Interviewer: The target is the archaeal hydrogenase maturation factor HypA.

Target sequence: MHDAVIAKSILRDLEQYGSIKKAYLEIGELFGIEPDHLLEHLKEVSDIEFDVVQSKSEVICKDCKFKGQANITMRMHDFVLYDCPKCGSSVEVIKGDKIIIVKVEK

Starting binder sequence: GKLKLKFDFRKLQRILEKPSEKAKQFLNYLQQKQQEQEQEEDEEIDEEEFKEILEGARELMKKEGYSDEIIKEFLKQIREAVQ

Folding the sequences together gives this model.
């Protein structure tokens, strides 16, 4: 499952911090992984405590020059579709399409 | 409840004819999901996740203006992907 691959990747990235008790993650709303679902996978494979929050997107529409939060048109637990909320065209993502490790606690 | 999927992408693409960017992204998602399942032995989906895929496909195709007959055929091909 895609969520399990992502969870393993996060844990690999966290190894650089040594032994940690808690990690704070930020998931962009356009990344295509539902935070609660990812958190469940992380709990299955790690004793680390996770705080996971979702962040808003920022996109630019080249057709109508809209700048702001994307219009999410469909969301599954591991897939998201989005467009310009003003005209429905495809948009360029400025932020909100990544998972970021914000900080850790040892 | 674990399911293995093998999609017939030639039939899926033919049913959609000239798919929009969103429809292409959905086909790519299905392809990625199948590839992940083939590459990782512990990557399986359950019946609930498969229902989500069917509902997502139906929702997408309705928004894209496909007729009920074409939607029915597309969903049939997705269901036939279950091994």
């Amino acid at each position: 499952m895609h969520d399990a691959v992502i969870a393993k990747s996060i844990l690999r990235d966290l190894e650089q911090y040594g032994s940690i008790k808690k990690a704070y993650l930020e998931i962009g709303e356009l990344f295509g992984i539902e935070p609660d679902h990812l958190l469940e996978h992380l709990k299955e494979v790690s004793d680390i405590e996770f705080d996971v929050v979702q962040s808003k997107s920022e996109v630019i529409c080249k057709d109508c020059k809209f700048k702001g939060q994307a219009n999410i048109t469909m969301r599954m637990h591991d897939f998201v579709l989005y467009d310009c909320p003003k005209c429905g065209s495809s948009v360029e993502v400025i932020k909100g399409d990544k998972i970021i490790i914000v900080k850790v606690e040892k | 409840g674990k399911l293995k999927l093998k999609f017939d992408f030639r039939k899926l693409q033919r049913i959609l004819e000239k798919p929009s960017e969103k429809a292409k992204q959905f086909l790519n998602y299905l392809q990625q999901k199948q590839q992940e399942q083939e590459q990782e032995e512990d990557e399986e989906i359950d019946e609930e996740e498969f229902k989500e895929i069917l509902e997502g496909a139906r929702e997408l195709m309705k928004k894209e203006g496909y007729s009920d007959e074409i939607i029915k055929e597309f969903l049939k091909q997705i269901r036939e992907a279950v091994q």

Designer: Every structure and outcome here is a computed prediction, untested by experiment.

Interviewer: The starting binder is our first reference. True or false: E52D with K63Y weakens predicted binding.

Designer: True, greatly. In the reference, binder Glu52 lies against target Met76 and His77 and hydrogen bonds to His77, while binder Lys63 bonds to target Thr73's backbone. The variant has no reliable placement, and this step cannot apportion the blame.

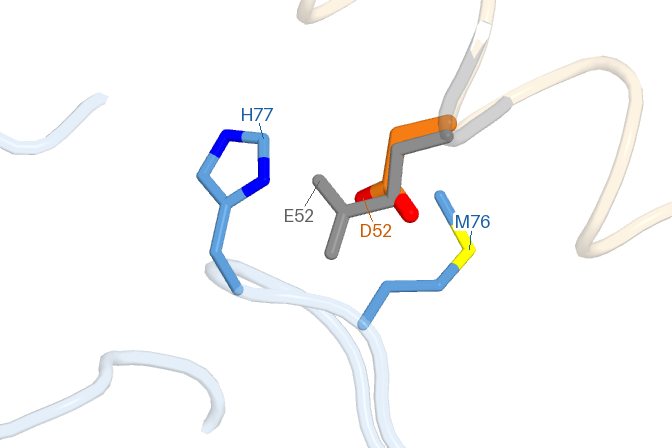
E52D near target Met76 and His77, with the old side chain gray, the new one orange and target residues blue. Each close-up shows one of several predicted models, with close polar atoms joined by dashes; some don't hold up in repeat predictions, and the text doesn't count them.

Interviewer: Should I prioritize F26L when choosing binders to make?

Designer: No, predicted binding falls sharply. Phe26, on the binder's second helix, rests against target Met74 and Phe79. With leucine the complex becomes uncertain, suggesting that this greasy patch needs the broad aromatic ring.

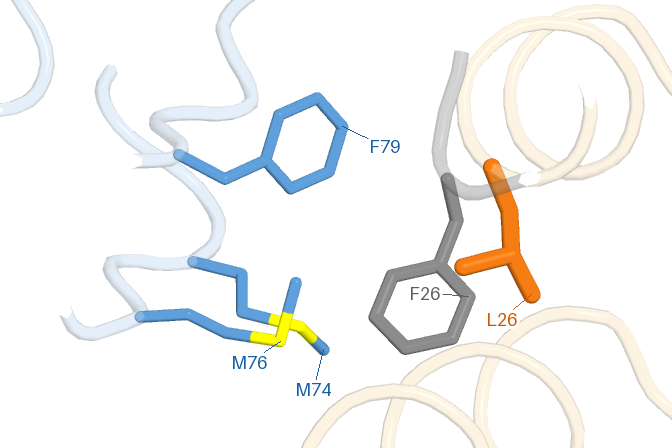
F26L beside target Met74, Met76 and Phe79.

Interviewer: How does E43A compare with the reference?

Designer: It matches it closely in predicted affinity. Glu43, in a binder loop, touches target Met1 and bonds to its backbone. With alanine, binder residues 42 to 44 bond to Met1 backbone to backbone, and binder Glu40 meets target Val5. However, binder Glu36 loses its bond to target His2's backbone, so gains and losses may cancel.

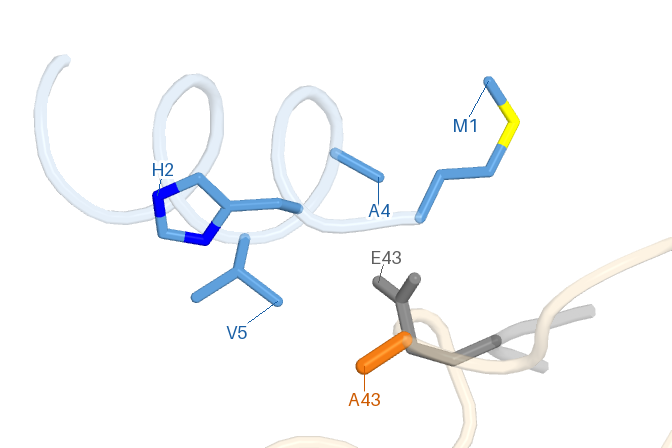
E43A near target Met1, His2 and Val5.

Interviewer: Is Y29L a downgrade?

Designer: Yes, a large predicted downgrade. Tyr29, on the binder's second helix, covers target Met76, Asp78 and Phe79 and hydrogen bonds to Asp78. Leucine offers neither ring nor hydroxyl, which may be why no dependable binding arrangement emerges.

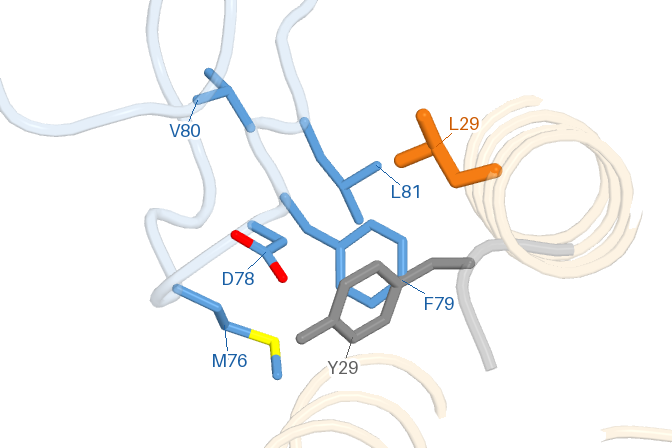
Y29L among target Met76, Asp78 and Phe79.

Interviewer: Does G56I leave the target bound more firmly?

Designer: No, far less firmly, the prediction says. Gly56, on the binder's third helix, only grazes target Met74 and Met76. With isoleucine the binder's position is unclear; a branched side chain may crowd this close approach.

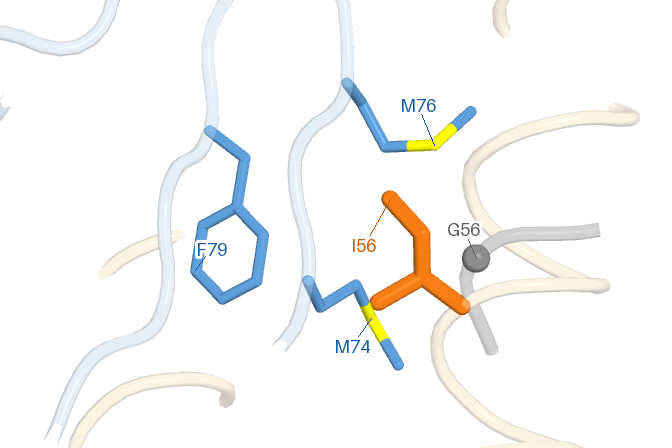
G56I facing target Met74, Met76 and Phe79.

Interviewer: I need a binder at least as good as the reference. Does E52D alone clear that bar?

Designer: No, it is predicted to fall short. Aspartate keeps the charge but is a carbon shorter, apparently too short: it skims target Met76 and His77 without glutamate's hydrogen bonds. Binder Glu36 also lets go of target His2. The drop is milder than in the first step, so K63Y probably adds harm there.

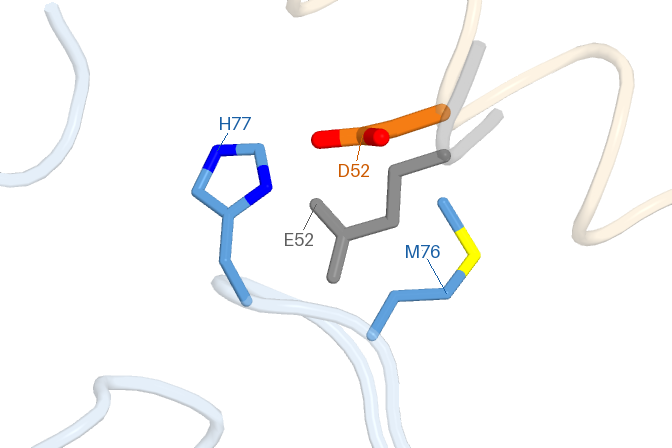
E52D next to target Met76 and His77.

Interviewer: True or false: D42E weakens predicted binding.

Designer: False, it is predicted to bind more strongly, and becomes the reference. Neither aspartate nor glutamate at this binder loop position holds a lasting contact with the target, so the contacts leave the gain unexplained.

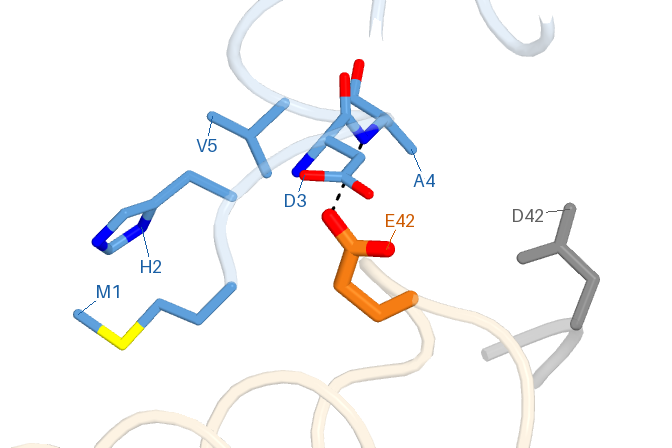
D42E near target Met1 through Val5, with the old binder laid onto the new pose.

Interviewer: Should I prioritize F26I with E42V?

Designer: No, expected binding drops steeply. The binder loses the Phe26 ring against target Met74 and Phe79, along with the loop's newly added glutamate, and the complex cannot be placed reliably. The earlier leucine result makes the ring a suspect, but neither mutation is isolated.

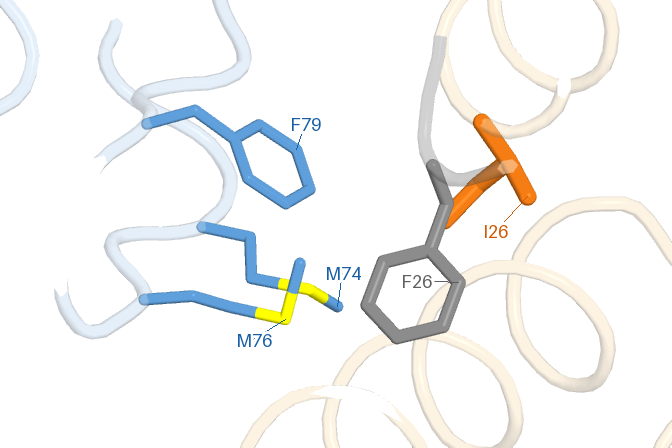
F26I beside target Met74, Met76 and Phe79.

Interviewer: How does E41W with E59Q compare?

Designer: Its predicted affinity is about level with the reference, which stays. Binder loop position 41 makes no persistent contact with either side chain. On the third helix, Glu59 leans on target Met74, whereas glutamine only brushes it, at no evident cost in this pairing.

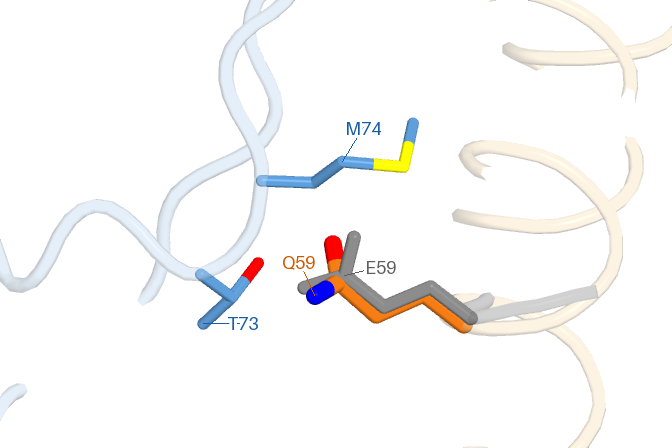
E59Q near target Thr73 and Met74.

Interviewer: Should K33M count as a downgrade?

Designer: Yes, a severe one by prediction. Lys33, on the binder's second helix, forms a salt bridge with target Asp78. Methionine is similarly long but uncharged, and finds no stable partner. Binder Glu49 no longer sits near Asp78's like charge, but any relief seems too small to replace the bridge.

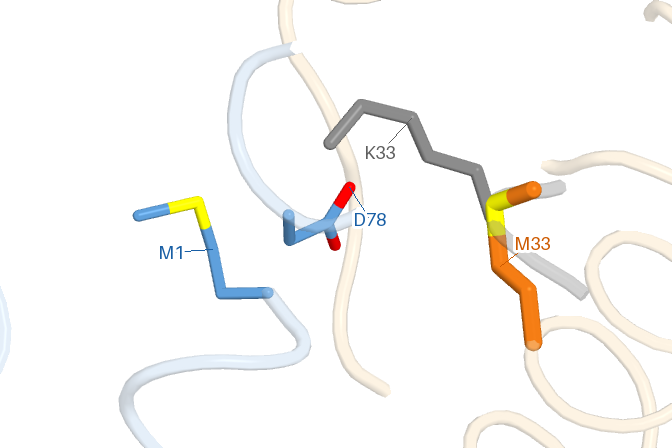
K33M with target Met1 and Asp78.

Interviewer: Does I70A give a firmer hold?

Designer: No, the modelled hold is about as firm as before. Position 70, on the binder's fourth helix, engages the target with neither isoleucine nor alanine, which fits the lack of effect.

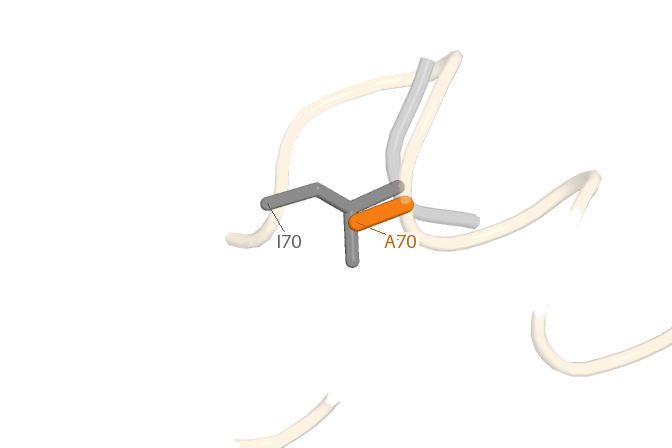
I70A, with no target residue close enough to draw.

Interviewer: Does E41W alone clear the reference's bar?

Designer: Yes, it matches it in the prediction, without replacing it. Binder Glu41 has no regular partner, and tryptophan merely grazes target Lys8. The large ring apparently buries too little to matter.

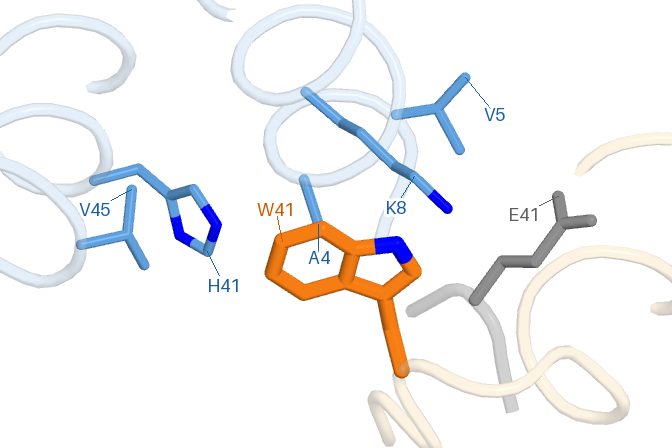
E41W near target Ala4, Val5 and Lys8.

Interviewer: True or false: K22R with E52L weakens predicted binding.

Designer: True, by a wide margin. Lys22, on the binder's second helix, touches target Leu81 and forms a salt bridge with Asp83. Arginine keeps that positive charge in a different shape, while leucine cannot make binder Glu52's side-chain hydrogen bonds to target His77. No trustworthy complex results, and either mutation could be responsible.

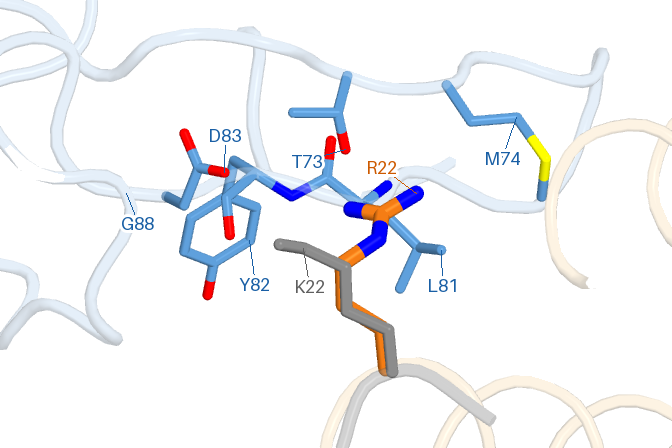
K22R near target Leu81 and Asp83, with the variant laid onto the earlier design's pose.

Interviewer: Should I prioritize Q25A with E43A?

Designer: Yes, predicted binding rises, and this becomes the reference. On the binder's second helix, Gln25 lies against target Leu81, while alanine only skims Leu81 and Phe79. In the loop, Glu43 has no stable contact in the outgoing reference, but Ala43 and its neighbors Glu42 and Glu44 bond backbone to backbone with target Met1. Binder Glu42 also gains a salt bridge to target Lys8. A better seated loop may explain the gain, but E43A alone is neutral in the Asp42 background, so neither mutation gets sole credit.

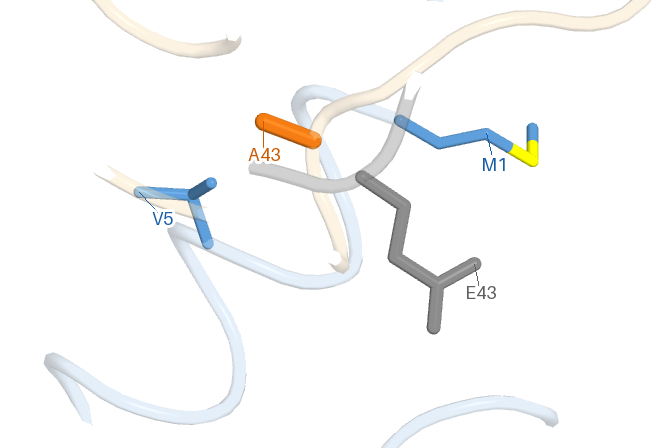
E43A near target Met1 and Val5, with the old binder laid onto the new pose.

Interviewer: How does E21F compare?

Designer: It outperforms the reference in predicted affinity and takes its place. Glu21, on the binder's second helix, hardly reaches target Ser90. Phenylalanine settles against both Ser89 and Ser90, probably extending the interface by laying a flat ring on that target loop.

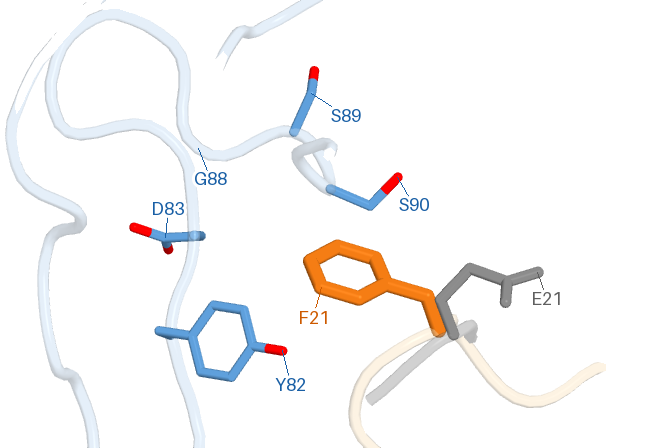
E21F beside target Gly88, Ser89 and Ser90.

Interviewer: Is F26S a downgrade?

Designer: Yes, a major predicted downgrade. Binder Phe26 now rests on target Phe79, and with small, polar serine the binder has no convincing position. As with leucine, the likely cause is the missing ring.

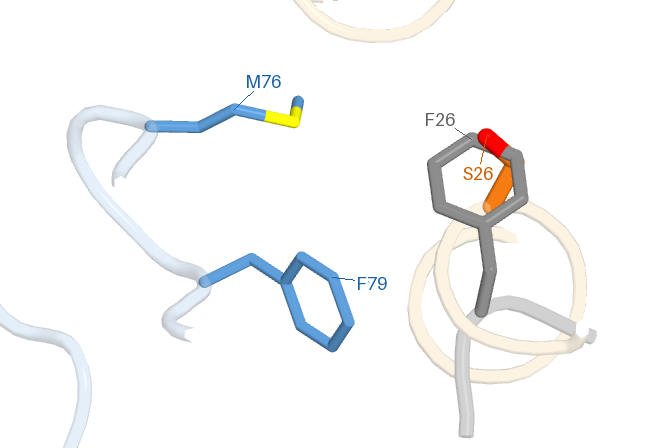
F26S near target Met76 and Phe79, with the variant laid onto the earlier design's pose.

Interviewer: Does E42K leave the target bound more firmly?

Designer: No, the expected binding is much weaker. Lysine keeps the backbone bond to target Met1 but loses Glu42's salt bridge to target Lys8. Binder Glu40's bridge to Lys8 and Glu44's bond to Met1 go too. A positive charge near Lys8 plausibly unsettles the loop.

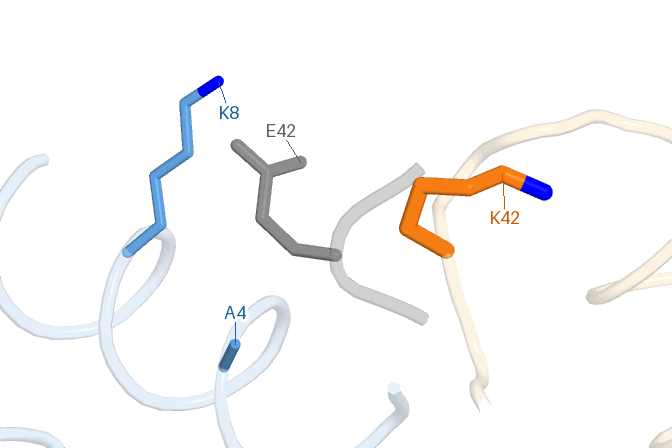
E42K near target Ala4 and Lys8.

Interviewer: Does K33Y with G56L clear the bar?

Designer: No, it is predicted to fall far short. Binder Leu56 presses on target Met74, Met76 and Phe79 much more than glycine does, and binder Leu60 and Lys63 add packing. But Tyr33 loses the salt bridge to target Asp78, and binder Glu42 and Ala43 release target Met1, with Glu42 also leaving Lys8. Extra packing apparently cannot offset those losses, though the mutations' separate effects are unknown.

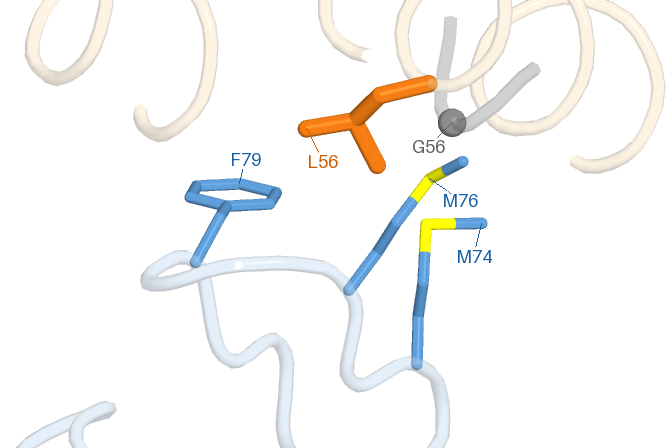
G56L against target Met74, Met76 and Phe79.

Interviewer: True or false: E59Y weakens predicted binding.

Designer: False, predicted binding barely shifts, so the reference stays. Tyrosine lies against target Met74 as glutamate does. Binder Leu60 gains contact with target Leu81, while binder Lys63 loses its bond to target Thr73's backbone, perhaps an even trade.

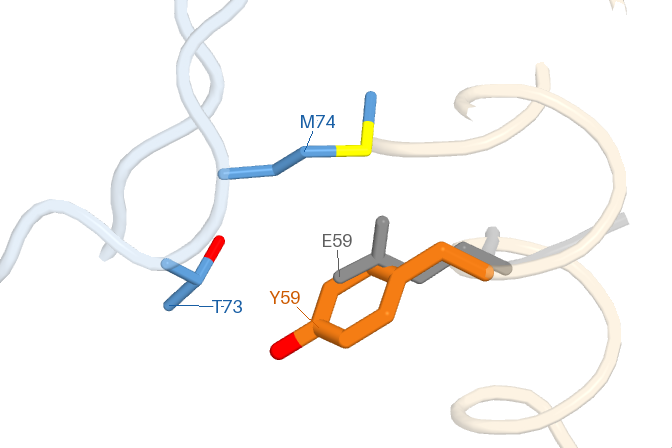
E59Y beside target Thr73 and Met74.

Interviewer: Which design is best overall?

Designer: The one carrying E21F, Q25A, D42E and E43A. It is predicted to bind far better than the start, with a confidently modelled interface.

Final binder sequence: GKLKLKFDFRKLQRILEKPSFKAKAFLNYLQQKQQEQEQEEEAEIDEEEFKEILEGARELMKKEGYSDEIIKEFLKQIREAVQ

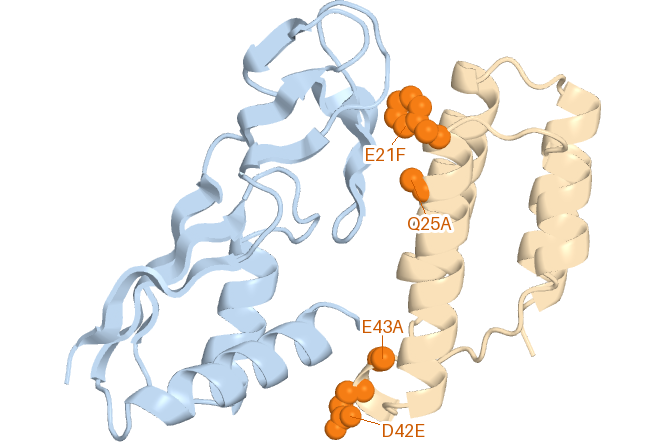
The whole final complex, with the target pale blue, the binder pale orange and side chains that differ from the start as orange spheres.

Interviewer: What does this target want from a binder?

Designer: The predictions favor aromatic rings on the binder's second helix: Phe26 on target Phe79, Tyr29 across target Met76, Asp78 and Phe79, and Phe21 on target Ser89 and Ser90. They favor binder Lys33 opposite target Asp78, and the full reach of binder Glu52 toward target His77. Binder Lys22 pairs with target Asp83, though its value is never tested alone.

In the binder's loop, they favor glutamate at 42 near target Lys8, with backbone bonds to target Met1 that accompany alanines at 25 and 43. Binder positions 41, 59 and 70 tolerate the mutations tried, without gain.

The predictions argue against removing the rings at 26 and 29, neutralizing 33, shortening 52, making 42 positive or putting a bulky side chain in place of Gly56.